Interviewer: A phenylalanine on a helix marks this site on translation initiation factor 2 subunit beta from Methanothermobacter thermautotrophicus.

The target reads: MDDYEKLLERAIDQLPPEVFETKRFEVPKAYSVIQGNRTFIQNFREVADALNRDPQHLLKFLLRELGTAGNLEGGRAILQGKFTHFLINERIEDYVNKFVICHECNRPDTRIIREGRISLLKCEACGAKAPLKNV

The starting nanobody reads: DVQLVESGGGLVQPGGSLRLSCAASGFTISIHNMGWFRQAPGKEREFIGAILRLSGATYYAVSEKGRFTISRDNSKNTLYLQMNSLRPEDTAVYYCAAKDPGKPYRNPGDFDYWGQGTLVTVSS

Modelled complex:
């Protein structure tokens, strides 16, 4: 394990800059399966955890954006309707852009906080605060 | 003005390869989800694959079975489709497309900006 990681790190140092850039920020990938008229996002909790976000907040966003209903069950999300891996992950990247990425410094080190009745995106890297719309 | 211009199409033998290019102007491709589509005569437009703007992750339709590769060069503002092991059934007009990040969509074919297309003909 440690030896493999050291070898990988040395290989990355020898790569062209454009390859190195693809590893600066990695949006977690959702793995989904369609069964009948439903779509199961198998690793939904892991995706939310990797984003440091409430799974219910992420789910509510997805349901609104996909125009469907669904629920959480045992670390999975269950959506009504047939949605491809592409569509699921595309919507997750839109969530990341809207609710995770700081638009002042482009870092993902953020939290959603409340001040009064307003939700804000607070960047822990640069200190910026921006208003968010409710999901 | 957003404009997408495909190039690199032409006549190729079965088993051959082509690399299609999509030059973008009026916007920066790195901030848009980009996709490739094709339409054969008398058929519906078919999704080939897409590249997501944030991660650079690529997604492909199952039907191409690993023969096609999508890439981009942000410094040239250009999207690519590398097509290998071409077959006569790959004959189609190939389109590059971009998604406006502010607009919702519910299926892979719901892109906002389209090129004029480039013809690929696979025959002996």
């Amino acid at each position: 394990m440690d030896d493999y990681e050291k070898l990988l790190e040395r290989a990355i140092d020898q790569l062209p800059p454009e390859v190195f850039e693809t590893k600066r920020f990695e949006v977690p990938k959702a793995y989904s399966v369609i069964q009948g008229n439903r779509t199961f996002i198998q690793n939904f909790r892991e995706v939310a955890d990797a984003l440091n976000r409430d799974p219910q907040h992420l789910l509510k966003f997805l349901l609104r954006e996909l125009g469907t209903a669904g629920n959480l069950e045992g670390g999975r999300a269950i959506l009504q309707g047939k949605f491809t891996h592409f569509l699921i992950n595309e919507r997750i990247e839109d969530y990341v852009n809207k609710f995770v990425i700081c638009h002042e410094c482009n870092r993902p080190d953020t939290r959603i906080i409340r001040e009064g009745r307003i939700s804000l995106l607070k960047c822990e890297a640069c200190g910026a605060k921006a208003p968010l719309k409710n999901v | 003005d957003v404009q997408l211009v495909e190039s690199g199409g032409g006549l190729v033998q079965p088993g051959g390869s082509l690399r299609l290019s999509c030059a973008a102007s009026g916007f920066t491709i790195s901030i848009h989800n980009m996709g490739w589509f094709r339409q054969a005569p008398g058929k519906e437009r078919e999704f080939i694959g897409a590249i997501l703007r944030l991660s650079g992750a690529t997604y492909y339709a199952v039907s191409e079975k690993g023969r096609f590769t999508i890439s981009r060069d942000n410094s040239k503002n250009t999207l690519y489709l590398q097509m290998n092991s071409l077959r006569p059934e790959d004959t189609a007009v190939y389109y590059c497309a971009a998604k406006d990040p502010g607009k919702p969509y519910r299926n892979p074919g719901d892109f906002d900006y389209w090129g004029q297309g480039t013809l690929v003909t696979v025959s002996s």

Designer: Every structure and binding outcome here is computed rather than measured. Numbering runs sequentially along each chain, without an antibody scheme.

Interviewer: What verdict would you give Y105Q/P108V, in CDR3?

Designer: Favourable; predicted binding goes up. The pose shifts, and Gln105 keeps tyrosine's packing against target Phe86 and Glu90, loses Leu87 and adds a backbone hydrogen bond to Arg91. Val108 rests against target Phe86, which proline only grazes. Either mutation could be responsible, and both enter the incumbent, our running best.

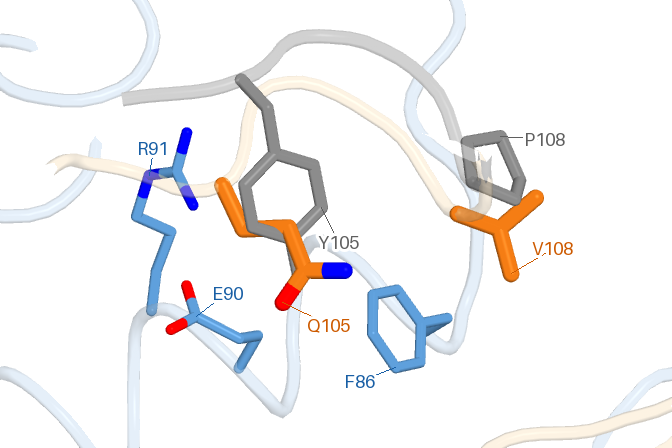
Y105Q/P108V beside target Phe86, Glu90 and Arg91, with old side chains overlaid in gray, new ones in orange and target residues in blue. Dashes in these pictures mark polar contacts in a single prediction; some don't hold up in repeat predictions, and the text doesn't count them.

Interviewer: How would you classify the effect of Q105G?

Designer: Predicted binding increases, and glycine stays. It gives up glutamine's contacts and only brushes the target, but the pose shifts: binder Phe47 meets target Phe86, and binder Tyr59 meets target Lys29 and Asn89. The gain may come from that reseating.

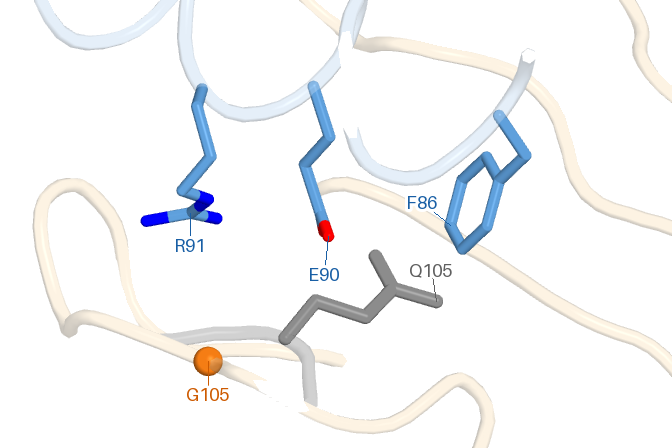
Q105G beside target Phe86, Glu90 and Arg91.

Interviewer: Characterise the outcome of G102D/V108F, in CDR3.

Designer: Severely impaired binding is predicted. In the incumbent, Gly102 makes a backbone hydrogen bond to target Lys98, and Val108 lies against target Thr84 and Leu87. The mutant has no reliable placement. Aspartate might restrict the loop, or phenylalanine might crowd the interface.

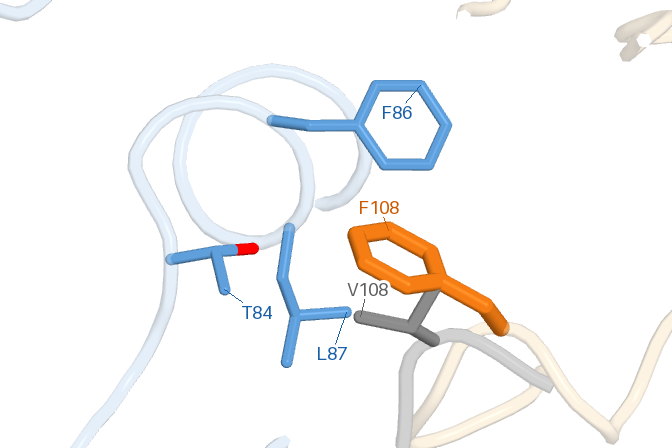
V108F beside target Thr84, Phe86 and Leu87.

Interviewer: Does N107D, in the same loop, disrupt association?

Designer: No, modelled association is essentially unaffected. Either side chain only skims target Leu87. Contacts elsewhere come and go, including a new salt bridge from binder Arg19 to target Asp3, without net benefit. The incumbent keeps Asn107.

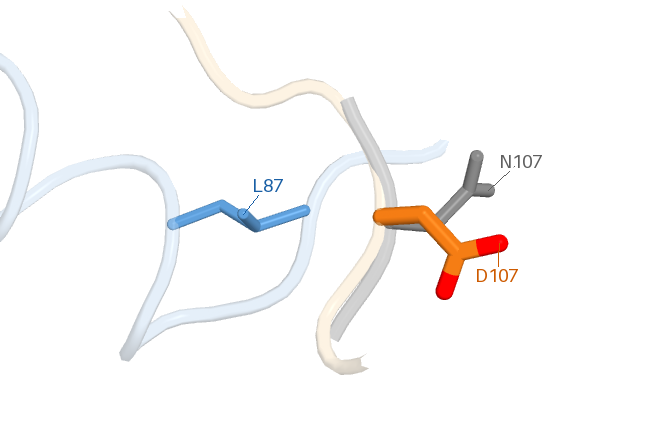
N107D beside target Leu87.

Interviewer: What is your verdict on S55K, in CDR2?

Designer: Strongly unfavourable; predicted binding falls. Binder Ser55 sits against target Val27 and hydrogen-bonds to Glu93 through backbone and side chain. Lysine leaves no dependable pose. Its charge complements glutamate, but it is probably too long to replace that close-fitting hydroxyl.

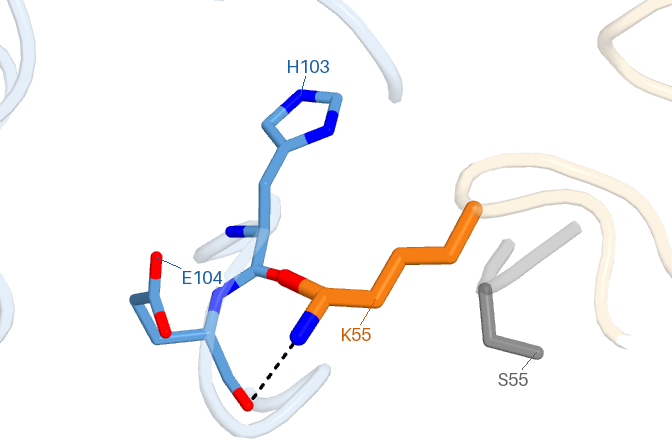
S55K with target His103 and Glu104, the old binder overlaid on the new pose.

Interviewer: Is binding increased, decreased or unchanged by K99R, in CDR3?

Designer: Increased, in the prediction, so it is carried forward. Arginine keeps lysine's salt bridge to target Glu90, still near the like charge of Arg91, and adds packing against Phe86. Its flat guanidinium group plausibly suits that ring. Backbone bonding to target Arg91 also passes from binder Lys103 to Pro104 and Gly105.

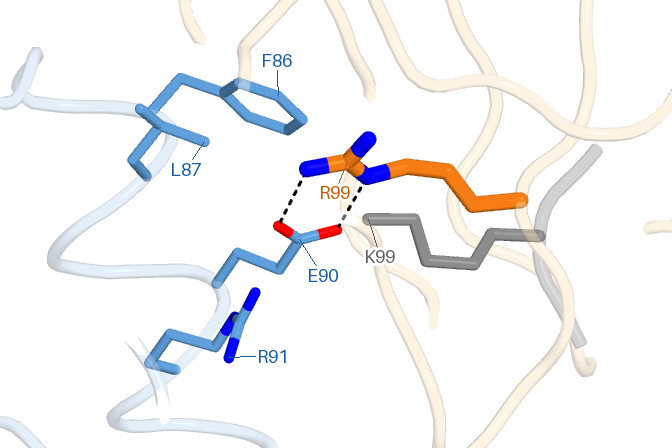
K99R beside target Phe86, Leu87, Glu90 and Arg91.

Interviewer: How would you characterise I31T/A57S, in CDR1 and CDR2?

Designer: Slightly improved predicted binding, and both join the incumbent. Binder position 31 has no steady contact either way, while Ser57 just reaches target Glu93. Binder Leu54 and Pro104 lose backbone hydrogen bonds, so the contacts hardly explain the gain.

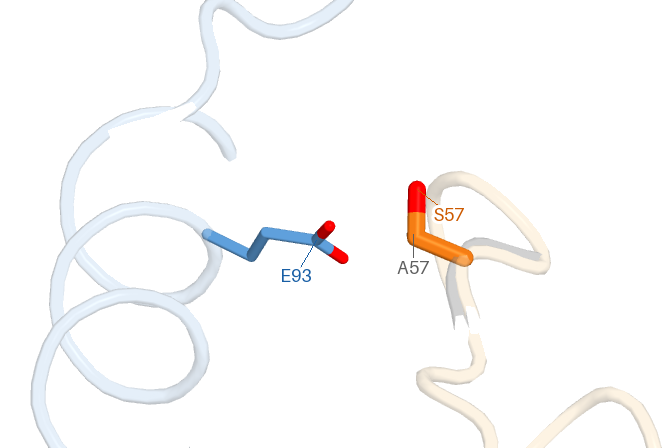
A57S beside target Glu93.

Interviewer: Does R106M, in CDR3, disrupt association?

Designer: No, predicted association is about the same, and the incumbent stands. Methionine lies against target Leu66 as arginine does, suggesting that this contact needs no charge.

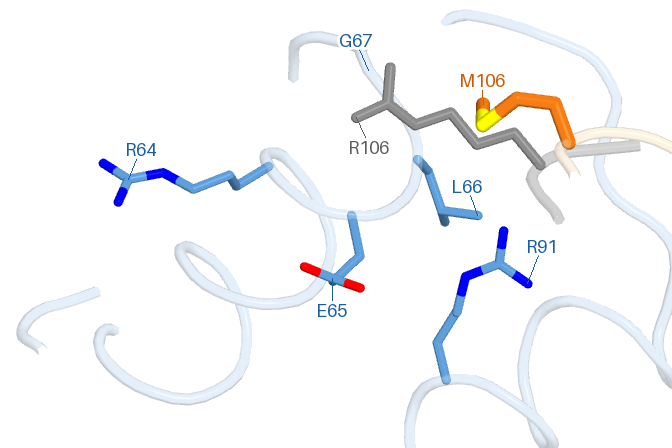
R106M beside target Arg64, Glu65, Leu66, Gly67 and Arg91.

Interviewer: What verdict does N107Y get?

Designer: Neutral; computed binding is flat, so asparagine stays. Tyrosine also merely grazes target Leu87. Together with the aspartate mutant, this suggests a peripheral position.

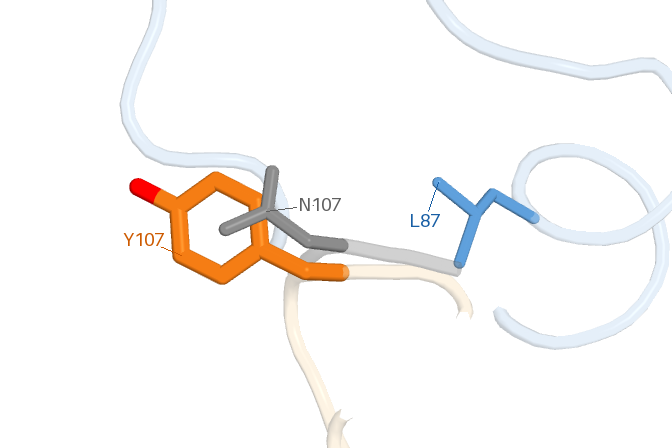
N107Y beside target Leu87.

Interviewer: Classify the effect of G105Y/R106N.

Designer: Predicted binding is essentially unchanged, and neither is kept. Tyr105 packs against target Arg91 in place of glycine's backbone hydrogen bond, while Asn106 maintains the contact with target Leu66. Binder Gly102 and Lys103 gain backbone bonds as Arg99 and Val108 lose some packing. The loop can apparently accommodate a ring at 105, at least in this pairing.

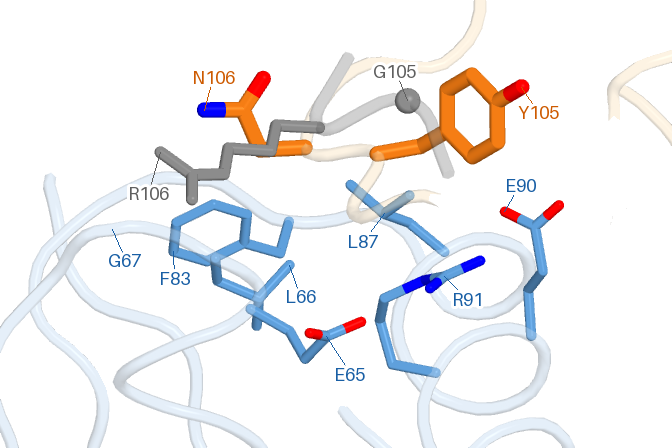
G105Y/R106N among target residues including Leu66, Leu87, Glu90 and Arg91.

Interviewer: Characterise the outcome of P104D/V108P, both in CDR3.

Designer: Greatly impaired binding is predicted. The incumbent's Pro104 only brushes target Glu65, whereas its Val108 nestles against target Thr84, Phe86 and Leu87. The mutant finds no convincing pose. Lost valine packing or altered loop shape could explain this, but neither mutation is isolated.

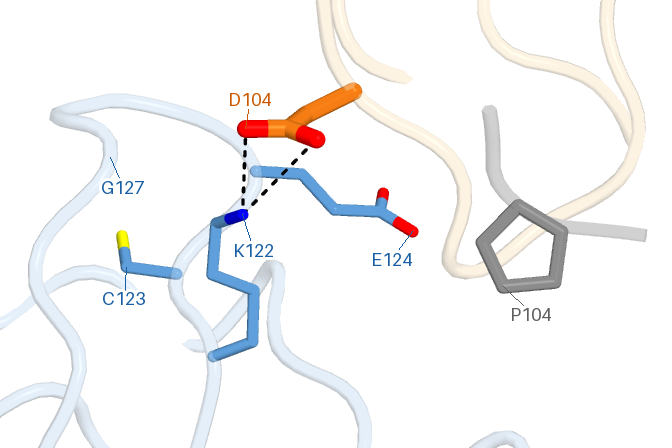
P104D with target Lys122, Cys123, Glu124 and Gly127, the old binder overlaid on the new pose.

Interviewer: Does R106Y disrupt association?

Designer: Yes, modelled association is badly disrupted. Arginine leans on target Leu66, but with tyrosine the binder cannot be placed confidently. A rigid aromatic ring may fit poorly where methionine and asparagine are tolerated.

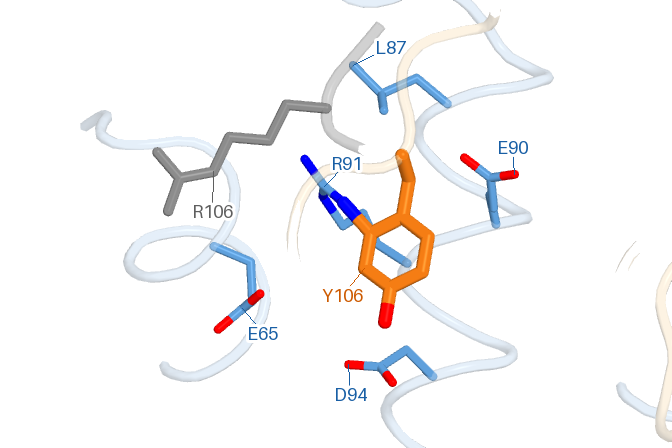
R106Y with target Glu65, Leu87, Glu90, Arg91 and Asp94, the old binder overlaid on the new pose.

Interviewer: And your verdict on R106K?

Designer: Neutral; expected binding is flat, so arginine remains. Lysine loses the packing against target Leu66 and only skims Glu65, Leu87 and Arg91, so that packing seems dispensable.

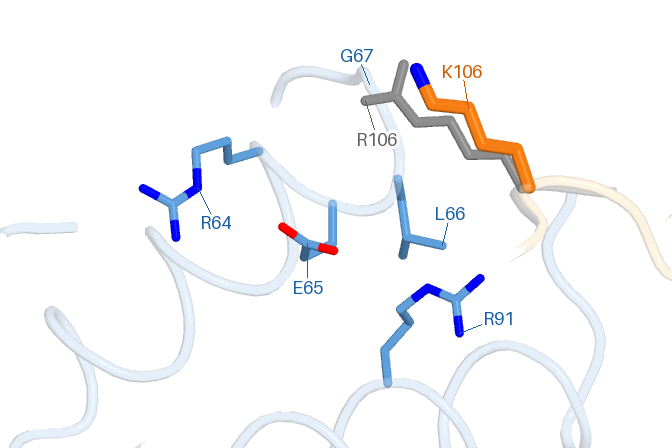
R106K beside target Arg64, Glu65, Leu66, Gly67 and Arg91.

Interviewer: How do you classify R106L?

Designer: Predicted binding is about unchanged, and the incumbent holds. Leucine preserves the contact with target Leu66, as suits two aliphatic side chains. Binder Pro104 gains contacts with target Glu90 and Arg91, without evident benefit.

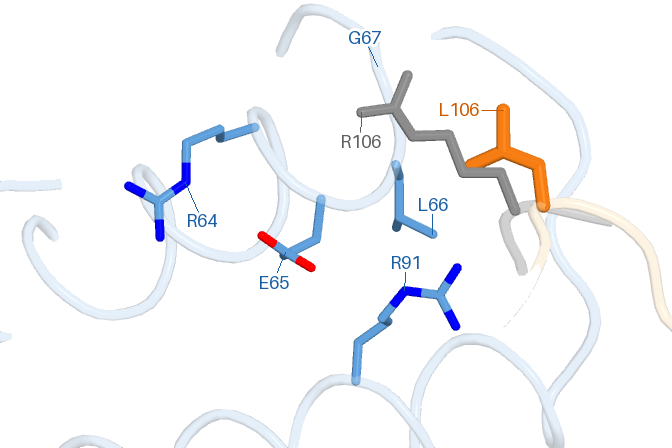
R106L beside target Arg64, Glu65, Leu66, Gly67 and Arg91.

Interviewer: Characterise the outcome of R99I.

Designer: Sharply impaired predicted binding. Binder Arg99 packs against target Phe86 and forms a salt bridge with Glu90; the mutant has no trustworthy pose. Short, branched and uncharged, isoleucine probably fails to supply the reach and charge that lysine and arginine share.

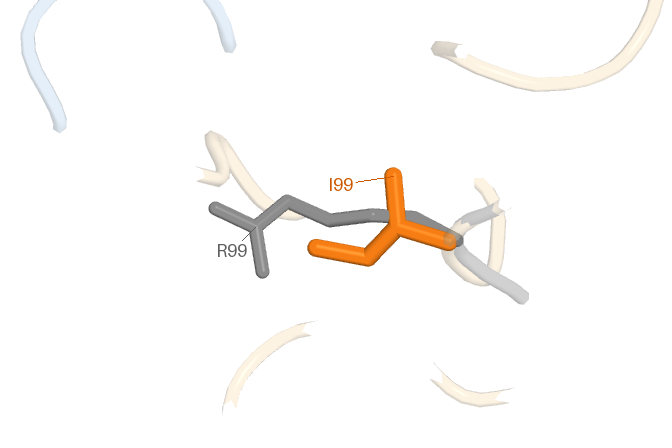
R99I, with no target residue near enough to draw.

Interviewer: Which design comes out best overall?

Designer: The one carrying I31T/A57S/K99R/Y105G/P108V, which has a confidently modelled interface and is predicted to bind far better than the start.

Its sequence is: DVQLVESGGGLVQPGGSLRLSCAASGFTISTHNMGWFRQAPGKEREFIGAILRLSGSTYYAVSEKGRFTISRDNSKNTLYLQMNSLRPEDTAVYYCAARDPGKPGRNVGDFDYWGQGTLVTVSS

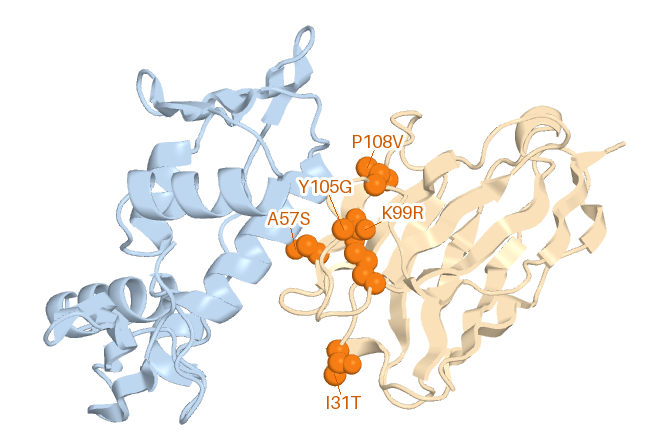
The final complex, with the target pale blue, the binder pale orange and side chains that differ from the start as orange spheres.

Interviewer: What does this target want from a binder?

Designer: The predictions favour surrounding target Phe86 with the binder's hydrophobic Phe47, Ala50, Leu52, Tyr59 and Val108, while binder Leu54 covers target Val27 and Val96. Of these, only position 108 is varied, and never alone. They also favour partners for the target's glutamates: a long cation at binder 99, preferably arginine, alongside Asn33 for Glu90, and a small hydrogen-bonding serine at binder 55 for Glu93.

In CDR3, glycine is preferred to glutamine at 105, while 106 and 107 tolerate several side chains. The predictions argue against lysine at 55, isoleucine at 99, tyrosine at 106, and the pairs G102D/V108F and P104D/V108P.